Researcher: The target is an SDR family NAD(P)-dependent oxidoreductase from Streptosporangiaceae.

Target sequence: MTVLVNNAGPAGEQPSATAASTVREVLETNVVGVLMVTNALLPLLRRSAAARIVNVSSGVGSLAHHTDPAHYMSGLPASATYPVSKTALNQLTVQYAKELRGDGILVNAAAPGGCATDLTKDLPFAITRTAADGAAVALATLAPGGPTGGFFDDDGIVRW

Starting minibinder: MSISERLEKAVEIIKREGDEHRDYLIEAAKKGESVTLEYKDDDDGDRVRITINPDGDMSVTITLDDDDDGLEVEIIFNPFNN

This is the structural model for those sequences.
């Protein structure tokens, strides 16, 4: 499985400088697109007694980390696009988990590690990681009765 | 074509091809094989991939190919359970 996650979105037009159309496009892909795909596949998922949905989110979607002065995310440039969309996806994950609990379907969000960031592209050799290298794979292979409505990275539980 | 229209097109591909090839994908997984079905839009470069893994997990990926912005939607689920 190969997943290319590319959000080299501009280093940060502040919210006050961001075009509404840019926000709409990011939300359409990262939130509405997930809803459309999930709903289209739901009849198939309900045929399984142990179906699992893993939504690929991001640590930048954590409101707790952005507002924690001790966390490095509190110092990141402000953005009205990618982090907003991933926070919204986190909420959608929780709401599907609520709806699908009676179906035995586990629904969780994975925050990939620092994959394919600007910090890693200057290394002497290419390093490529996918969203499915750690937390996403673990969440996809959970035993029945595993967590649902949660947010996880490779190190464990991520605060919302 | 708008992002919404491109996503609707991708979702229709997933529904149609997932239903049409379901038995093939299930049988491949039972044999411990990994199979990927990929559908590309020649005009936009958008891509839908449906992969069955040997453990029975299915992943579906939609990639919107706007040159440098390769946005992805990924859902991983296990369609097999007995």

Modeller: Every structure here, and every gain, loss or lack of change, is computed rather than measured.

Researcher: What does the binder swap D57→T do?

Modeller: It is predicted to strengthen binding greatly and becomes the baseline. On strand 3, either residue only grazes target A140 and T141. Threonine removes a charge and generally suits strands, which may help, but the contacts don't explain the gain.

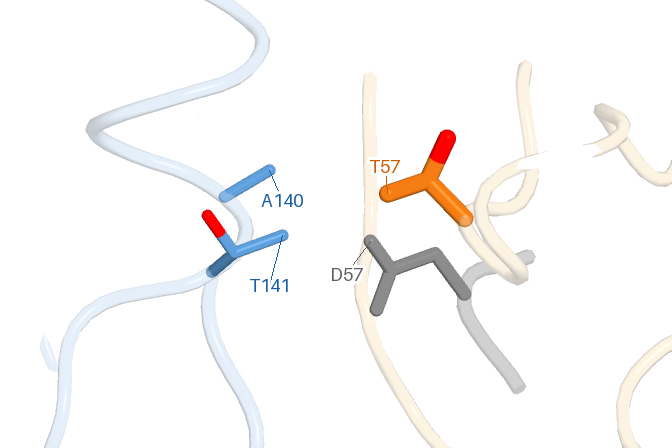
D57→T beside target A140 and T141, with the old side chain gray, the new one orange and target residues blue. Throughout, dashed lines are the polar contacts of just the one model drawn; some don't hold up in repeat predictions, and the text doesn't count them.

Researcher: And V11→W, in helix 1?

Modeller: That variant is a far poorer predicted binder. Valine rests against target M36 and V37, while the tryptophan variant cannot be placed reliably. The large ring probably doesn't fit.

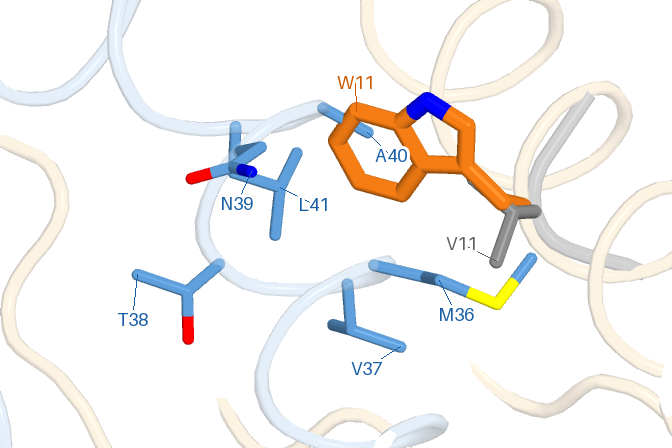
V11→W laid onto the earlier design's pose, near target M36, V37 and A40.

Researcher: What about M58→K/E74→V, on strands 3 and 4?

Modeller: The pair underperforms badly in silico. Lysine loses methionine's light touch on target L41 and L44. Valine meets target A131 and A135 and forms a backbone hydrogen bond with V54, but the binder sits differently. Neither swap can be blamed alone.

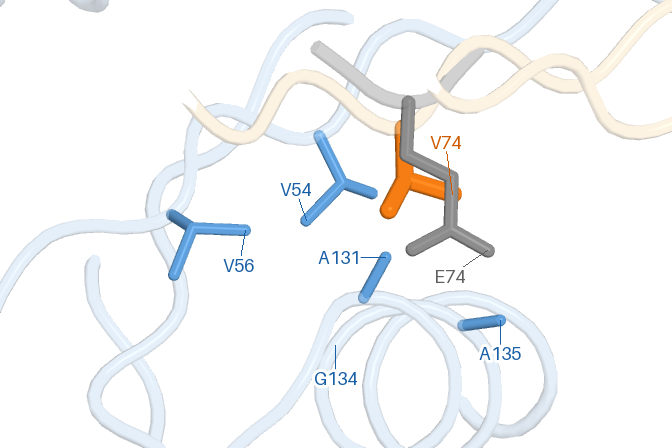
E74→V near target V54, A131 and A135, with the old binder laid onto the new pose.

Researcher: How does I76→V fare, on strand 4?

Modeller: The modelled interaction gets weaker. The backbone hydrogen bond to target V54 survives, but contact with V56 goes and the binder moves. Isoleucine's extra carbon seems to supply useful reach.

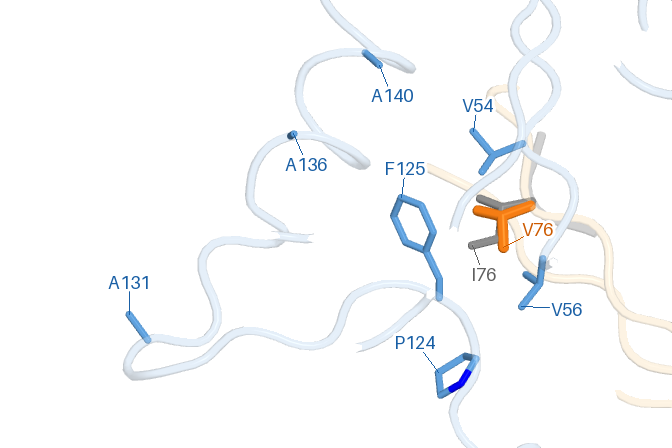
I76→V with target V54 and V56.

Researcher: And E72→Q/F80→Y?

Modeller: This variant is less likely to bind, by the model. On strand 4, glutamine skims target T29 and N30 as glutamate does. The loop tyrosine sits closer to target L44 than phenylalanine and adds a backbone hydrogen bond to S48, so the contacts leave the decline unexplained.

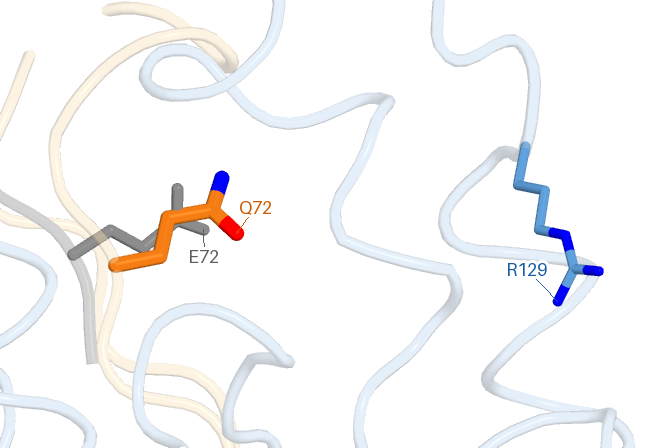
E72→Q with target R129.

Researcher: What happens with V11→M/I75→G?

Modeller: Predicted binding weakens sharply, with no dependable placement. In the baseline, binder V11 lies against the target helix carrying M36, and I75 on strand 4 covers target V34 and V37. Methionine may crowd the helix, while glycine removes a hydrophobic side chain and may loosen the strand.

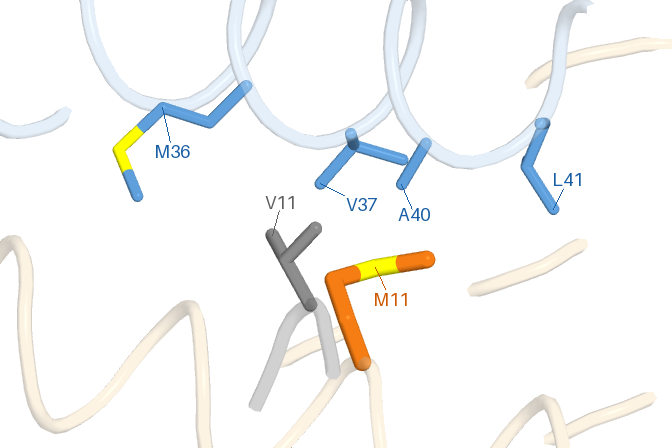
V11→M near target M36, V37, A40 and L41.

Researcher: What does L7→F do in helix 1?

Modeller: It makes a much poorer predicted binder. The ring keeps leucine's contacts with target G33 and M36 but trades E28 for T29. The binder moves, and its I76 leaves target V56, suggesting that bulk here disturbs the strand's fit too.

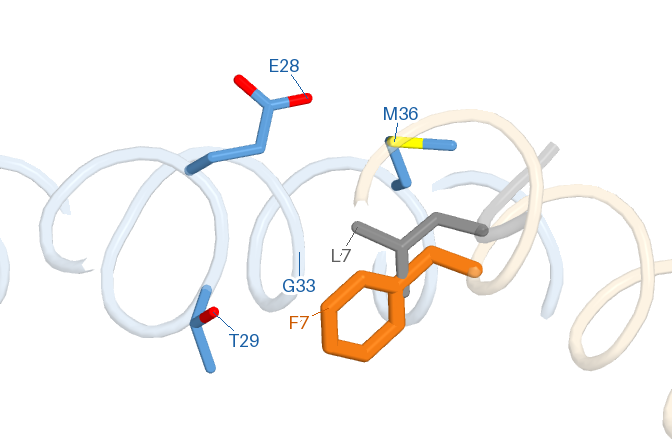
L7→F among target E28, T29, G33 and M36.

Researcher: And the loop swaps G70→D/N78→G?

Modeller: Together they outperform the baseline in silico and are carried forward. Position 70 has no lasting target contact either way. Glycine keeps the backbone hydrogen bond to target R52 while shedding asparagine's other contacts with R52 and A140. It may ease the turn out of strand 4, though either swap could be responsible.

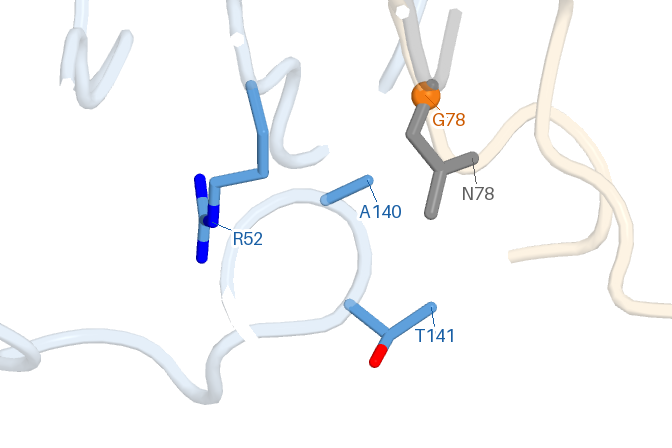
N78→G beside target R52, A140 and T141.

Researcher: How about R22→F, in helix 1?

Modeller: The modelled interaction gets stronger, and F22 joins the baseline. Arginine lies against target L44 and R47, putting two positive charges close together. Phenylalanine contacts L44 and S48, plausibly relieving that repulsion while giving the leucine a nonpolar partner.

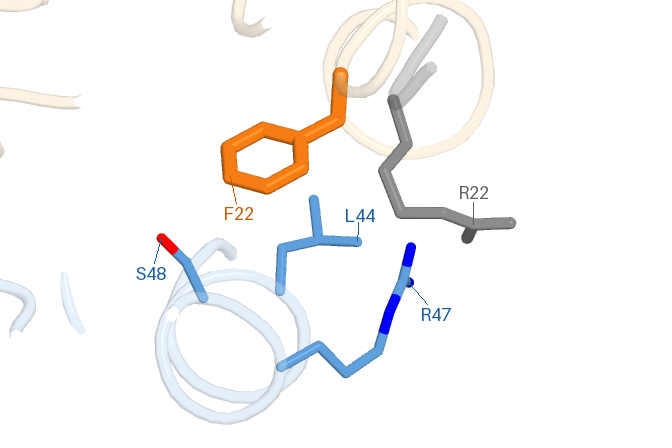
R22→F with target L44, R47 and S48.

Researcher: What comes of K15→M/F77→K?

Modeller: Binding becomes far less likely, by the model. Methionine in helix 1 settles closer to target A40, but lysine on strand 4 abandons phenylalanine's partners, target L41, L45 and I53, for S48, and the binder is displaced. Losing that hydrophobic cluster is a likely cause, though it isn't isolated.

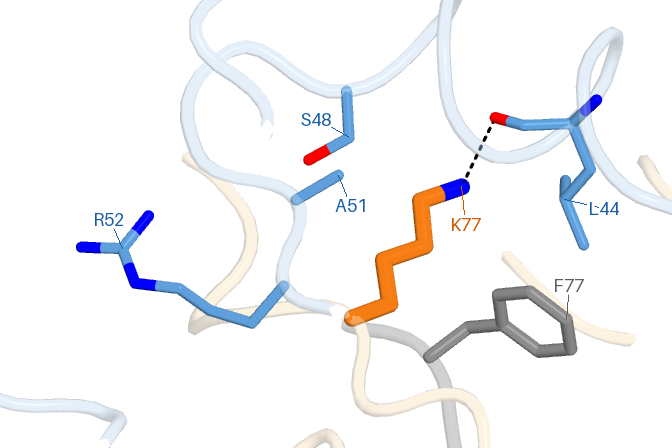
F77→K near target L44, S48 and R52, with the old binder laid onto the new pose.

Researcher: And I76→D?

Modeller: It is predicted to weaken binding greatly. Aspartate retains the backbone bond to target V54 but loses isoleucine's contacts with V56, G134 and A138. The backbone bond between binder E74 and target V56 also goes. A short, charged group appears ill suited to this nonpolar patch.

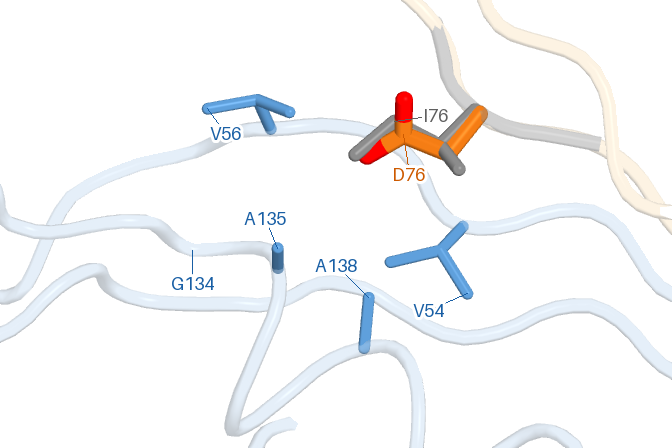
I76→D among target V54, V56, G134 and A138.

Researcher: What about L7→K/I76→W?

Modeller: This variant falls far below the baseline in silico. Lysine keeps leucine's partners and adds a salt bridge to target E28. Tryptophan holds the backbone bond to target V54 but exchanges V56, G134 and A138 for V54, A136 and V137 as the binder repositions. The new contacts apparently don't make up for the altered fit.

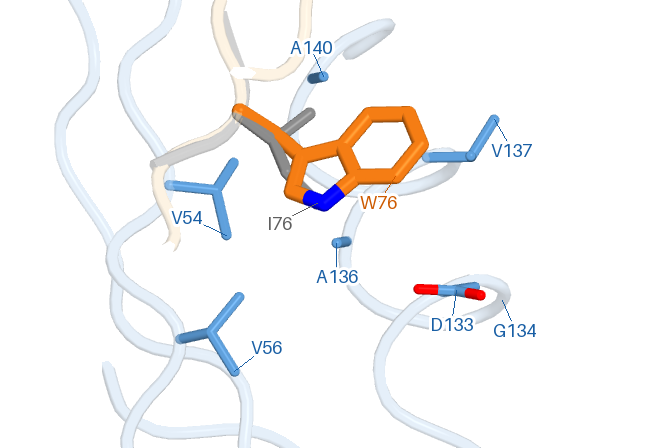
I76→W near target V54, V56, A136 and V137.

Researcher: How does I3→S fare, early in helix 1?

Modeller: Predicted binding is essentially unchanged, and the baseline keeps isoleucine. Serine only brushes target E25 and E28, where isoleucine makes fuller contact. A hydrophobic group against these acidic residues seems to contribute little.

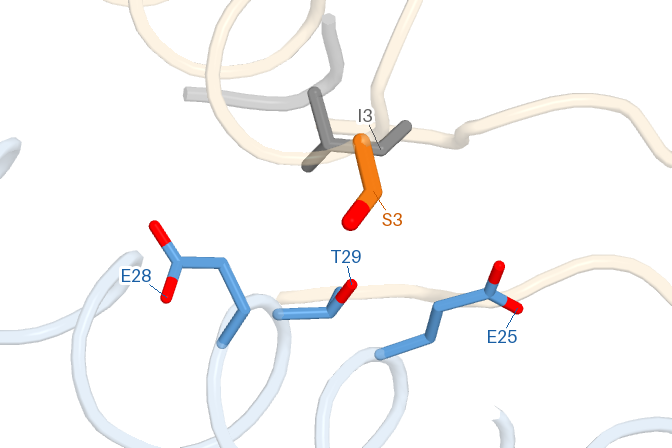
I3→S with target E25, E28 and T29.

Researcher: And L7→Y?

Modeller: The modelled interaction gets much weaker. Tyrosine keeps target G33 and reaches V37 but loses E28 and M36. The binder moves, breaking its E74 backbone bond to target V56. As with phenylalanine, a ring seems a poor shape for this site.

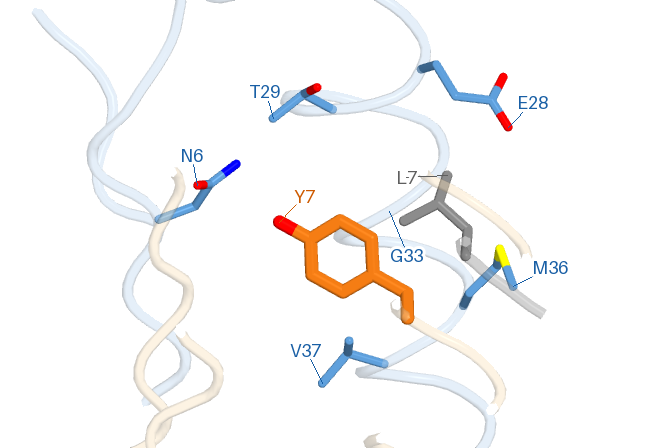
L7→Y among target E28, G33, M36 and V37.

Researcher: What does K15→I do?

Modeller: It underperforms by a wide margin in silico. Isoleucine presses against target A40, which lysine only skims, while binder I76 loses target G134. These small differences don't account for so large a drop.

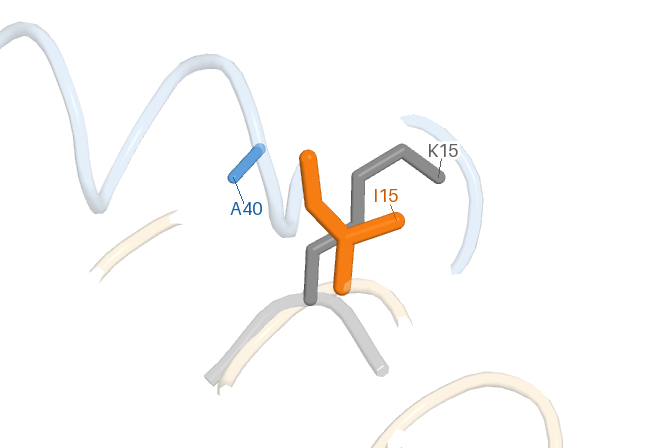
K15→I beside target A40.

Researcher: How about F22→Y/N82→L?

Modeller: That is a far poorer predicted binder. Tyrosine keeps target L44 but trades S48 for R47, and the binder's terminal residue finds no regular partner either way. Binder E74 loses its backbone bond to target V56, and binder P79 leaves target L142. Those losses may matter, but cannot be assigned to one swap.

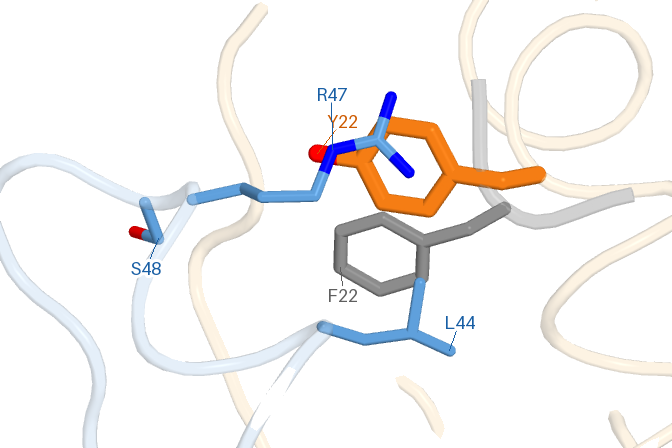
F22→Y with target L44, R47 and S48.

Researcher: And L7→Q/G18→M, both in helix 1?

Modeller: They are predicted to weaken binding. Methionine engages target L41 and L44, which glycine hardly reaches, but glutamine has only a faint hold on target E28, G33 and M36. Losing leucine's nonpolar fit may outweigh the added contact.

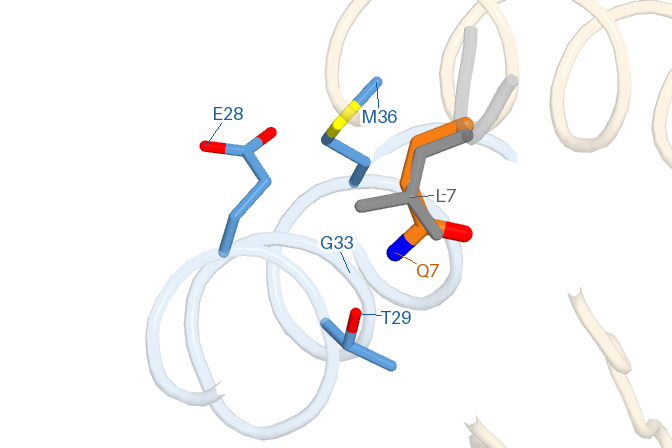
L7→Q among target E28, T29, G33 and M36.

Researcher: What happens with I14→T/G78→N?

Modeller: The variant is much less likely to bind, by the model. The smaller, more polar threonine in helix 1 keeps target L41 but loses V37. The restored asparagine adds contact with target R52 and L142, yet the binder moves and its E74 backbone bond to target V56 breaks. Either swap could contribute.

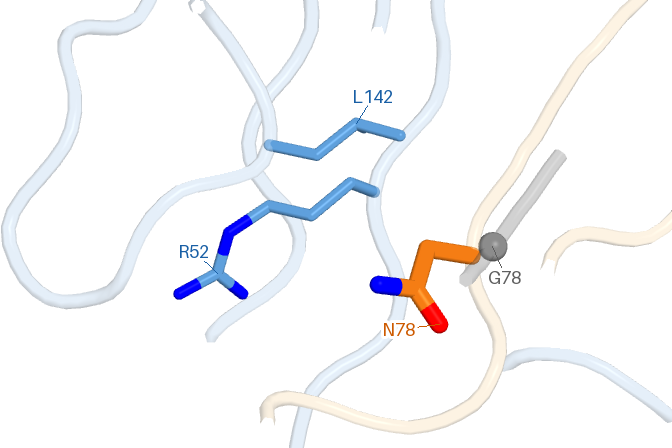
G78→N beside target R52 and L142.

Researcher: Which design comes out best overall?

Modeller: The one carrying R22→F/D57→T/G70→D/N78→G. It is a far better predicted binder than the start, with a confidently modelled interface.

Final sequence: MSISERLEKAVEIIKREGDEHFDYLIEAAKKGESVTLEYKDDDDGDRVRITINPDGTMSVTITLDDDDDDLEVEIIFGPFNN

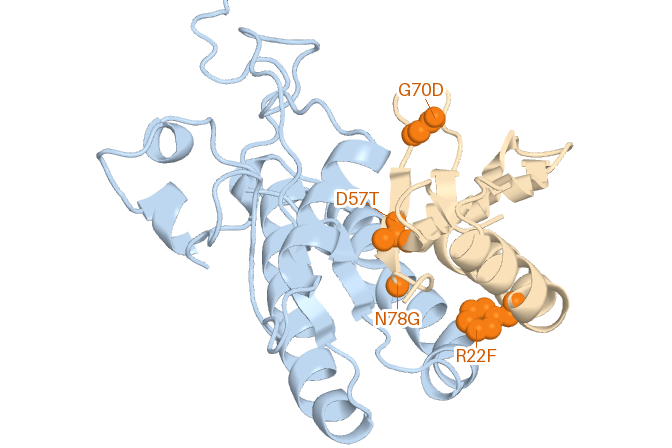
The whole final complex, with the target pale blue, the binder pale orange and side chains that differ from the start as orange spheres.

Researcher: So what does this target want from a binder?

Modeller: The predictions favor backbone pairing supported by well-fitted hydrophobic side chains. Binder E74, I76 and G78 hydrogen bond to the backbone of target V56, V54 and R52. Isoleucine suits position 76 better than a shorter or charged residue. Alongside it, binder I75 covers target V34 and V37, and the binder's aromatic F77 meets target L41, L45 and I53.

On the binder's helix, they favor leucine at 7, compact valine at 11 and phenylalanine over arginine at 22, near target L44 and R47. The best design also keeps I14 and K15, while position 3 tolerates serine. Elsewhere, binder T57 is favored, as are D70 and G78 together.

They argue against rings at 7 or 11, isoleucine at 15 and aspartate at 76. Glycine at 75, lysine at 77 and threonine at 14 also look unfavorable, though each appears only in a paired swap. Extra contacts alone are a poor guide, since several variants gain them while disturbing the strand pairing and come out as poorer predicted binders.